The target is a DUF4440 domain-containing protein from Actinomycetes.

Target sequence: MPEVSTSDRAAVEAVVARFFAAFVSGPDAAERAADLRAVLLPQALVVRTAPADPAGPTTYDVEGFIAPRVALLASGTMTDFREWVVAGRTDLAGDIAQHWCTYAKSWHQDGAEVTGSGTKSIQLVRTADGWRISAVAWVDDPA

Starting nanobody, numbered sequentially along the chain: DVQLQASGGGSVQAGGSLRLSCVASQNGSTPIQSGWYRQVPGSQRERVALINPFGTIYAGSVEGRFTISRDNAKNSIYLQMNNLKPEDSAVYYCRADYTKPYWGQGTQVTVSS

Every structure and change in binding described here is a computational prediction, not an experimental observation.

What does T56→I/T99→R do to the starting nanobody?

Result: Predicted affinity rises, and this design becomes the current lead. In CDR2, T56 only grazed target R48, and the more hydrophobic I56 grazes target A143 instead. CDR3 position 99 has no steady contact before or after. Framework Y37 gains contact with target D110, but these modest changes do not reveal which swap helps.

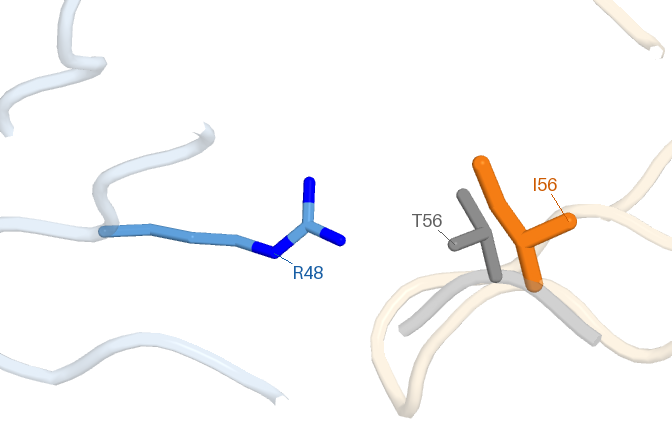
T56→I near target R48, with the old side chain gray, the new one orange and target residues blue. In every panel, a dashed line is a polar contact in that particular model; the text follows the consensus of the predictions, so the two can differ.

How does the current lead respond to P53→T/Y58→H, both in CDR2?

Result: The variant is far inferior by the score and is dropped. P53 lay against target P68 and R69, with a backbone hydrogen bond to R69, while Y58 brushed target A143. The variant cannot be placed reliably, so its contacts are unknown. Losing proline's rigid, nonpolar ring may matter, but so may the other swap.

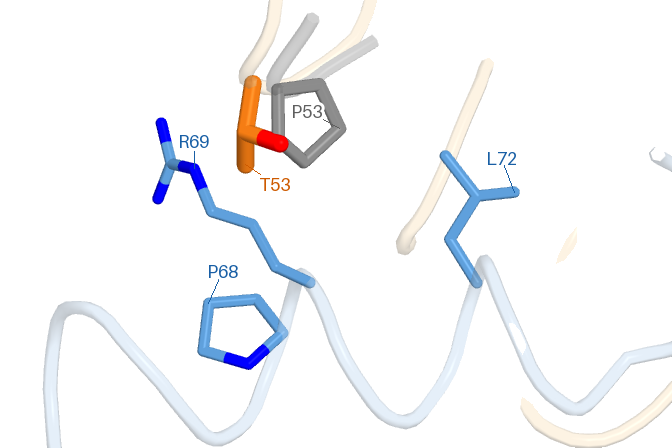
P53→T laid onto the earlier design's pose, beside target P68, R69 and L72.

What happens when CDR2 receives I57→S alone?

Result: The swap is predicted to be advantageous and joins the current lead. I57 rested against target W107 and V114, whereas S57 only skims V114 and A143. Less contact thus goes with a better prediction. Perhaps the branched isoleucine crowded this spot, and a small polar residue lets the loop settle.

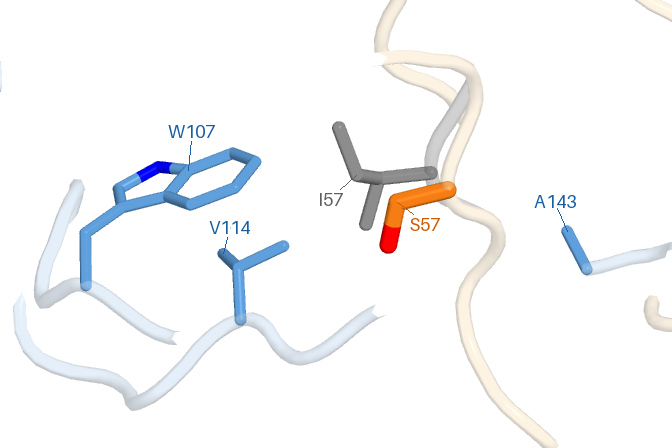
I57→S with target W107, V114 and A143.

And what of Q33→Y/S57→L, spanning CDR1 and CDR2?

Result: Predicted affinity falls sharply, so neither swap is kept. Q33 touched target L72 and hydrogen-bonded to target Q109, while S57 made only glancing contact. No dependable binding geometry emerges. A tyrosine ring may not fit near Q109, and leucine restores the bulk just removed at 57, so either could be responsible.

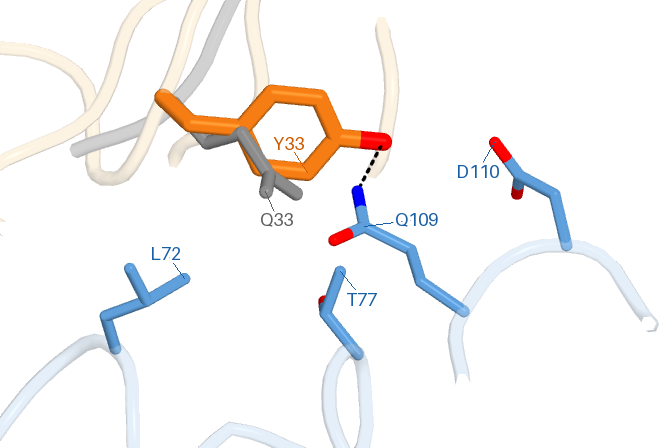
Q33→Y among target L72, T77, Q109 and D110.

Does K100→P in CDR3 make a difference?

Result: It is predicted to be tolerated, with essentially no change, and the current lead stays. Neither lysine nor proline holds a steady contact with the target. A salt bridge between binder R95 and target D110 disappears, suggesting that this particular pairing contributes little.

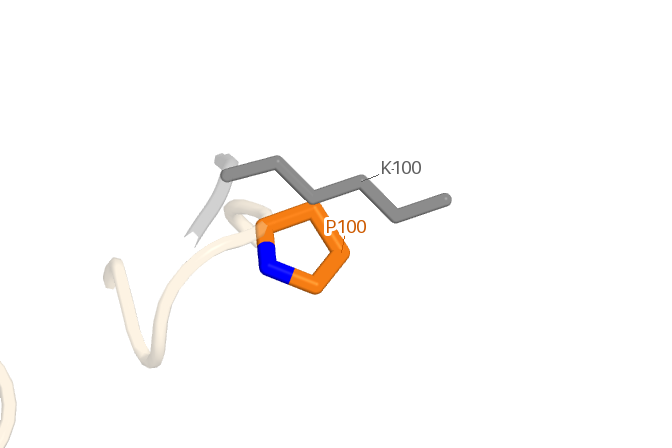
K100→P, with no target residue close enough to be drawn.

Where does Q33→D/P53→V take the design?

Result: This is a better predicted binder, and it becomes the current lead. The shorter D33 keeps the hydrogen bond to target Q109 and lies against T77 instead of L72. V53 gives up target P68 but retains both its contact and its backbone hydrogen bond with R69.

Elsewhere, binder D97 gains a hydrogen bond to target T77, and binder R47 and I56 settle against target D110 and A143, respectively. The binder's R95 salt bridge and E63 contact with target A143 are lost. The gain may come from this broader resettling, and neither swap can claim it alone.

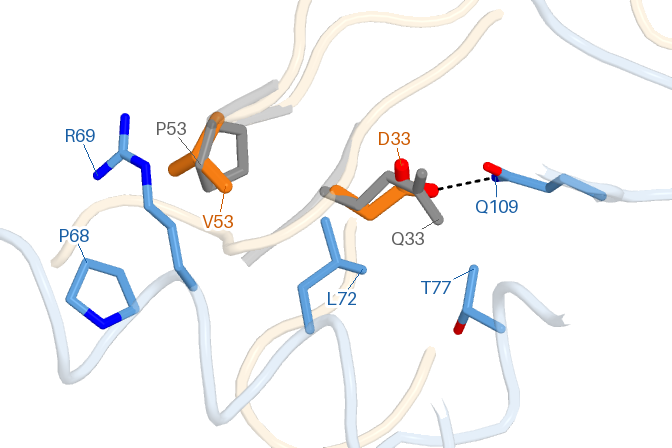
P53→V and Q33→D with target P68, R69, L72, T77 and Q109.

What follows from L50→F/G55→D in CDR2?

Result: The pair is predicted to be severely damaging and is discarded. L50 lightly touched target W107, Q109 and V114, and G55 sat just within reach of target D140. The model finds no trustworthy placement for the variant. Aspartate could repel D140 or strain a turn that needs glycine, while phenylalanine could be too large.

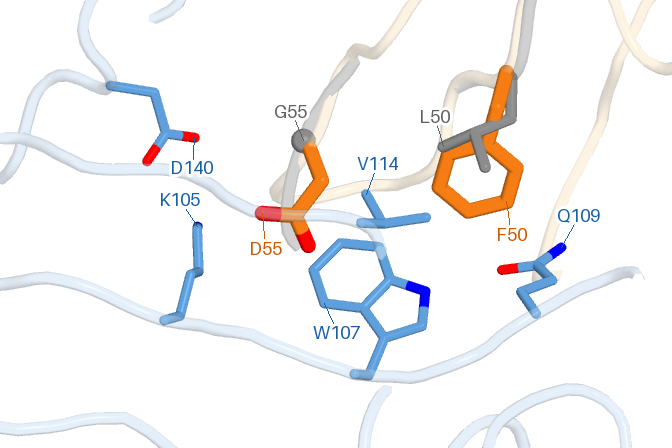
G55→D and L50→F laid onto the earlier design's pose, near target K105, W107, Q109, V114 and D140.

How does F54→I, a single CDR2 swap, fare?

Result: Predicted affinity falls steeply, and the current lead keeps phenylalanine. F54 nestled among target F23, R69, L72, L73, M78, F81 and W107, with a backbone hydrogen bond to K105. I54 preserves that bond and leans against K105, but no longer reaches F23, R69 or L73. Being hydrophobic is apparently not enough, as this pocket seems to need the reach and flat face of the ring.

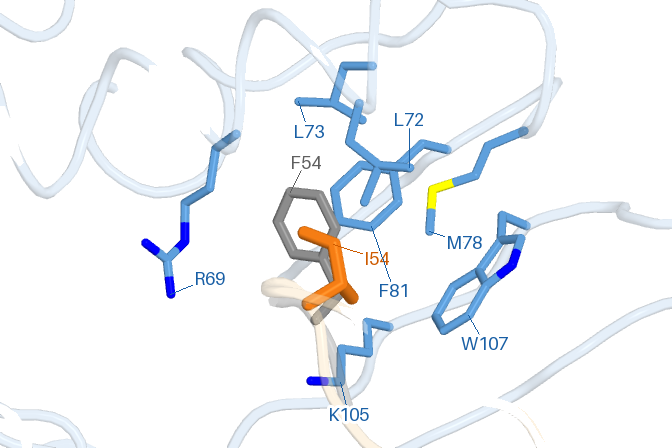
F54→I amid target R69, L72, L73, M78, F81, K105 and W107.

What comes of I32→Y/D33→H in CDR1?

Result: The variant is inferior by the score and is set aside. Y32 meets target A71 and L72, as I32 did. H33 keeps the target T77 contact and Q109 hydrogen bond while adding L72, and binder R95 gains a hydrogen bond to T77. The contacts do not explain the decline.

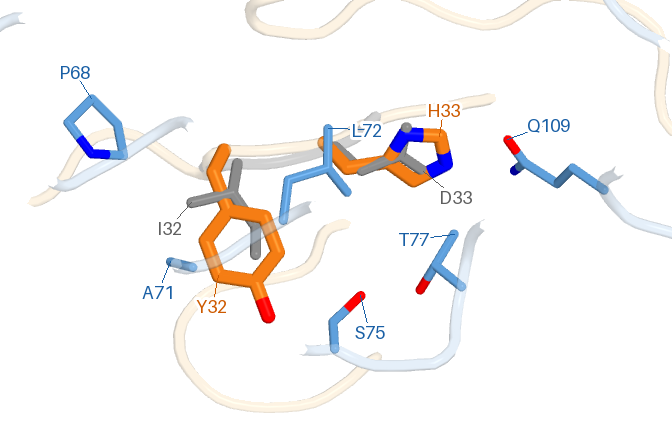
I32→Y and D33→H with target P68, A71, L72, S75, T77 and Q109.

What is the effect of I32→L/G55→I?

Result: This is a much poorer predicted binder, and the current lead stands. L32 keeps target A71 but loses L72. Where G55 only brushed target D140, I55 presses against W107 and V114. Binder V53 gains a backbone hydrogen bond to target R48, while I56 and Y58 both leave target A143. A side chain at 55 may displace CDR2, though the swap at 32 could also contribute.

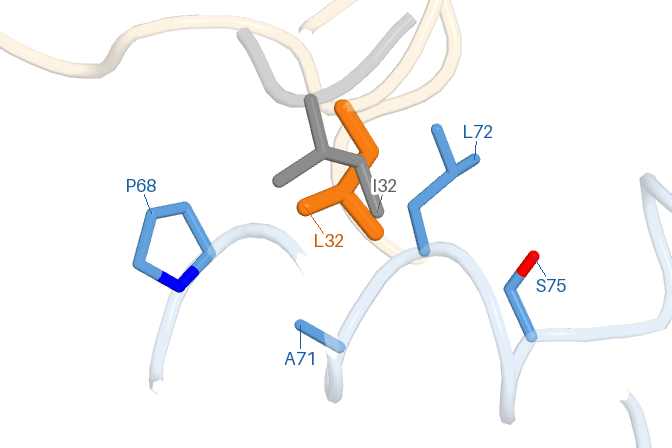
I32→L beside target P68, A71, L72 and S75.

How does the interface take V53→I/Y58→P?

Result: Predicted affinity falls a long way, and both swaps are dropped. I53 touches target P68 as well as R69, but lacks valine's backbone hydrogen bond to R69. P58 touches target A143, as tyrosine did. Binder R47 also loses its hydrogen bond to the backbone of target Q109. Extra bulk at 53 or proline's constraint at 58 may pull these partners out of alignment.

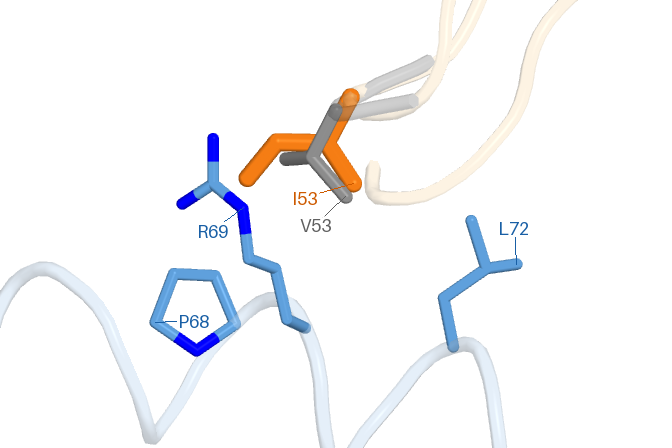
V53→I with target P68, R69 and L72.

What about F54→W/Y58→I?

Result: The design is far inferior by the score and goes no further. F54 occupied the hydrophobic pocket and Y58 rested on target A143, but their replacements cannot be located with confidence. Tryptophan may overfill the pocket, although the accompanying swap prevents a firm conclusion.

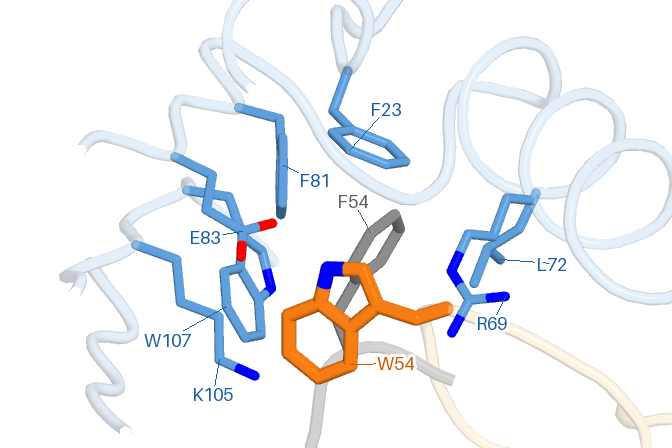
F54→W with target F23, R69, L72, F81, E83, K105 and W107.

What happens with I32→F/F54→I?

Result: The combination is predicted to be heavily damaging and is not kept. It replaces the isoleucine against target A71 and L72 along with the ring in the pocket, and no reliable complex emerges. F54→I alone was already very costly, so this step says little about phenylalanine at 32.

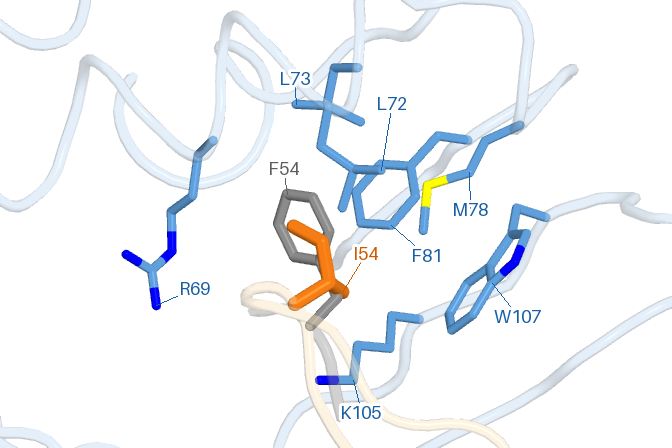
F54→I with target R69, L72, L73, M78, F81, K105 and W107.

How do the neighboring swaps F54→L/G55→A play out?

Result: They give a far poorer predicted binder, leaving the current lead unchanged. L54 retains much of the pocket and the backbone hydrogen bond to target K105, but loses the aromatic partners F23 and W107. A55 now touches W107 in place of glycine's slight contact with D140, and binder I56 leaves target A143. An underfilled pocket is a plausible cause, with alanine possibly adding strain.

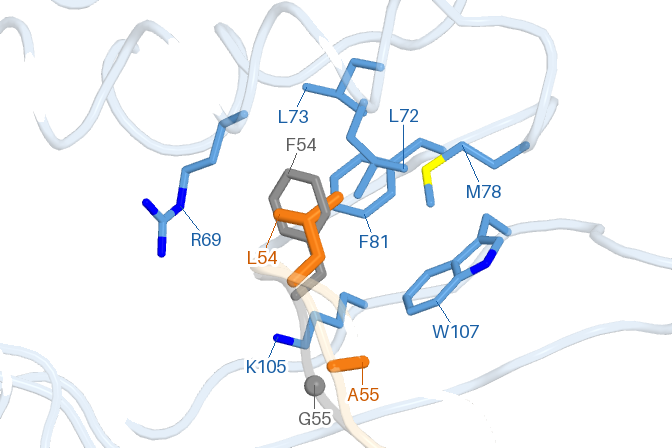
F54→L and G55→A near target R69, L72, L73, M78, F81, K105 and W107.

And how does F54→L/I56→V compare?

Result: Predicted affinity again falls sharply, and the variant is discarded. L54 keeps the backbone hydrogen bond to target K105 but misses F23, R69 and L73. The shorter V56 loses target A143 and finds no steady partner. Either swap may contribute, but every replacement at 54 with a modelled set of contacts has lost target F23.

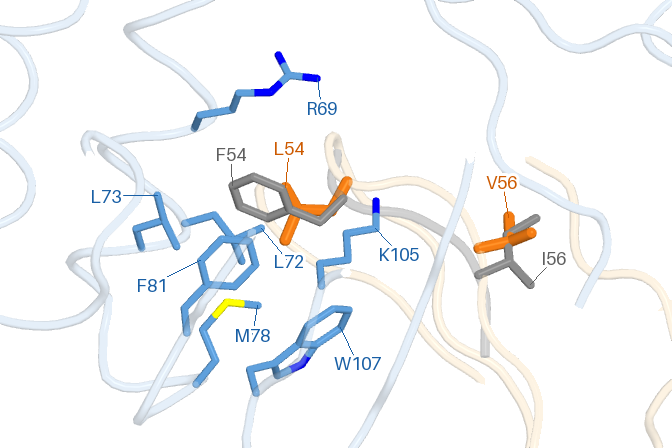
F54→L and I56→V near target R69, L72, L73, M78, F81, K105 and W107.

The best design overall carries Q33→D/P53→V/T56→I/I57→S/T99→R. It is a far better predicted binder than the start, with a confidently modelled interface.

Final nanobody: DVQLQASGGGSVQAGGSLRLSCVASQNGSTPIDSGWYRQVPGSQRERVALINVFGISYAGSVEGRFTISRDNAKNSIYLQMNNLKPEDSAVYYCRADYRKPYWGQGTQVTVSS

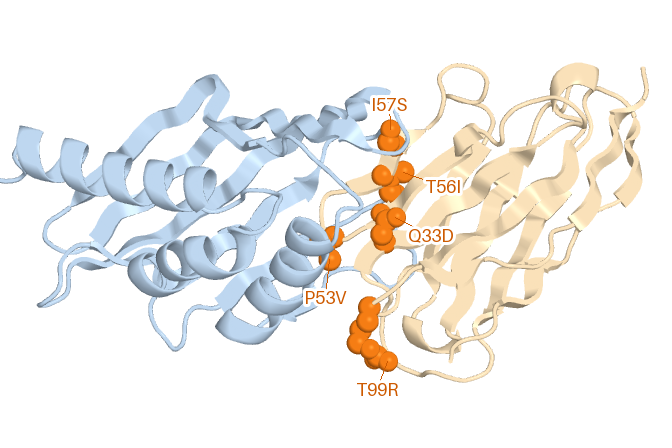
The whole final complex, with the target pale blue, the binder pale orange and side chains that differ from the start as orange spheres.

What, then, does this target want from a binder? Above all, the predictions favor phenylalanine at binder position 54, filling the pocket around target F23, L72, L73, M78, F81 and W107. Backbone hydrogen bonds from binder 53 to target R69 and from 54 to K105 flank it. They favor a compact nonpolar residue at 53, glycine at 55 and a small serine at 57. Binder I32 and N52 cover the helix at target L72, while I56 and Y58 meet target A143.

At the polar edge, the favored design pairs binder D33 with target Q109, D97 with T77, and framework Y37 and R47 with D110. Binder positions 99 and 100 make no steady contact. The predictions argue against aliphatic replacements for F54 and, less certainly because those swaps came in pairs, against tryptophan there, rings at 32 or 33, and added bulk at 50, 55 or 57.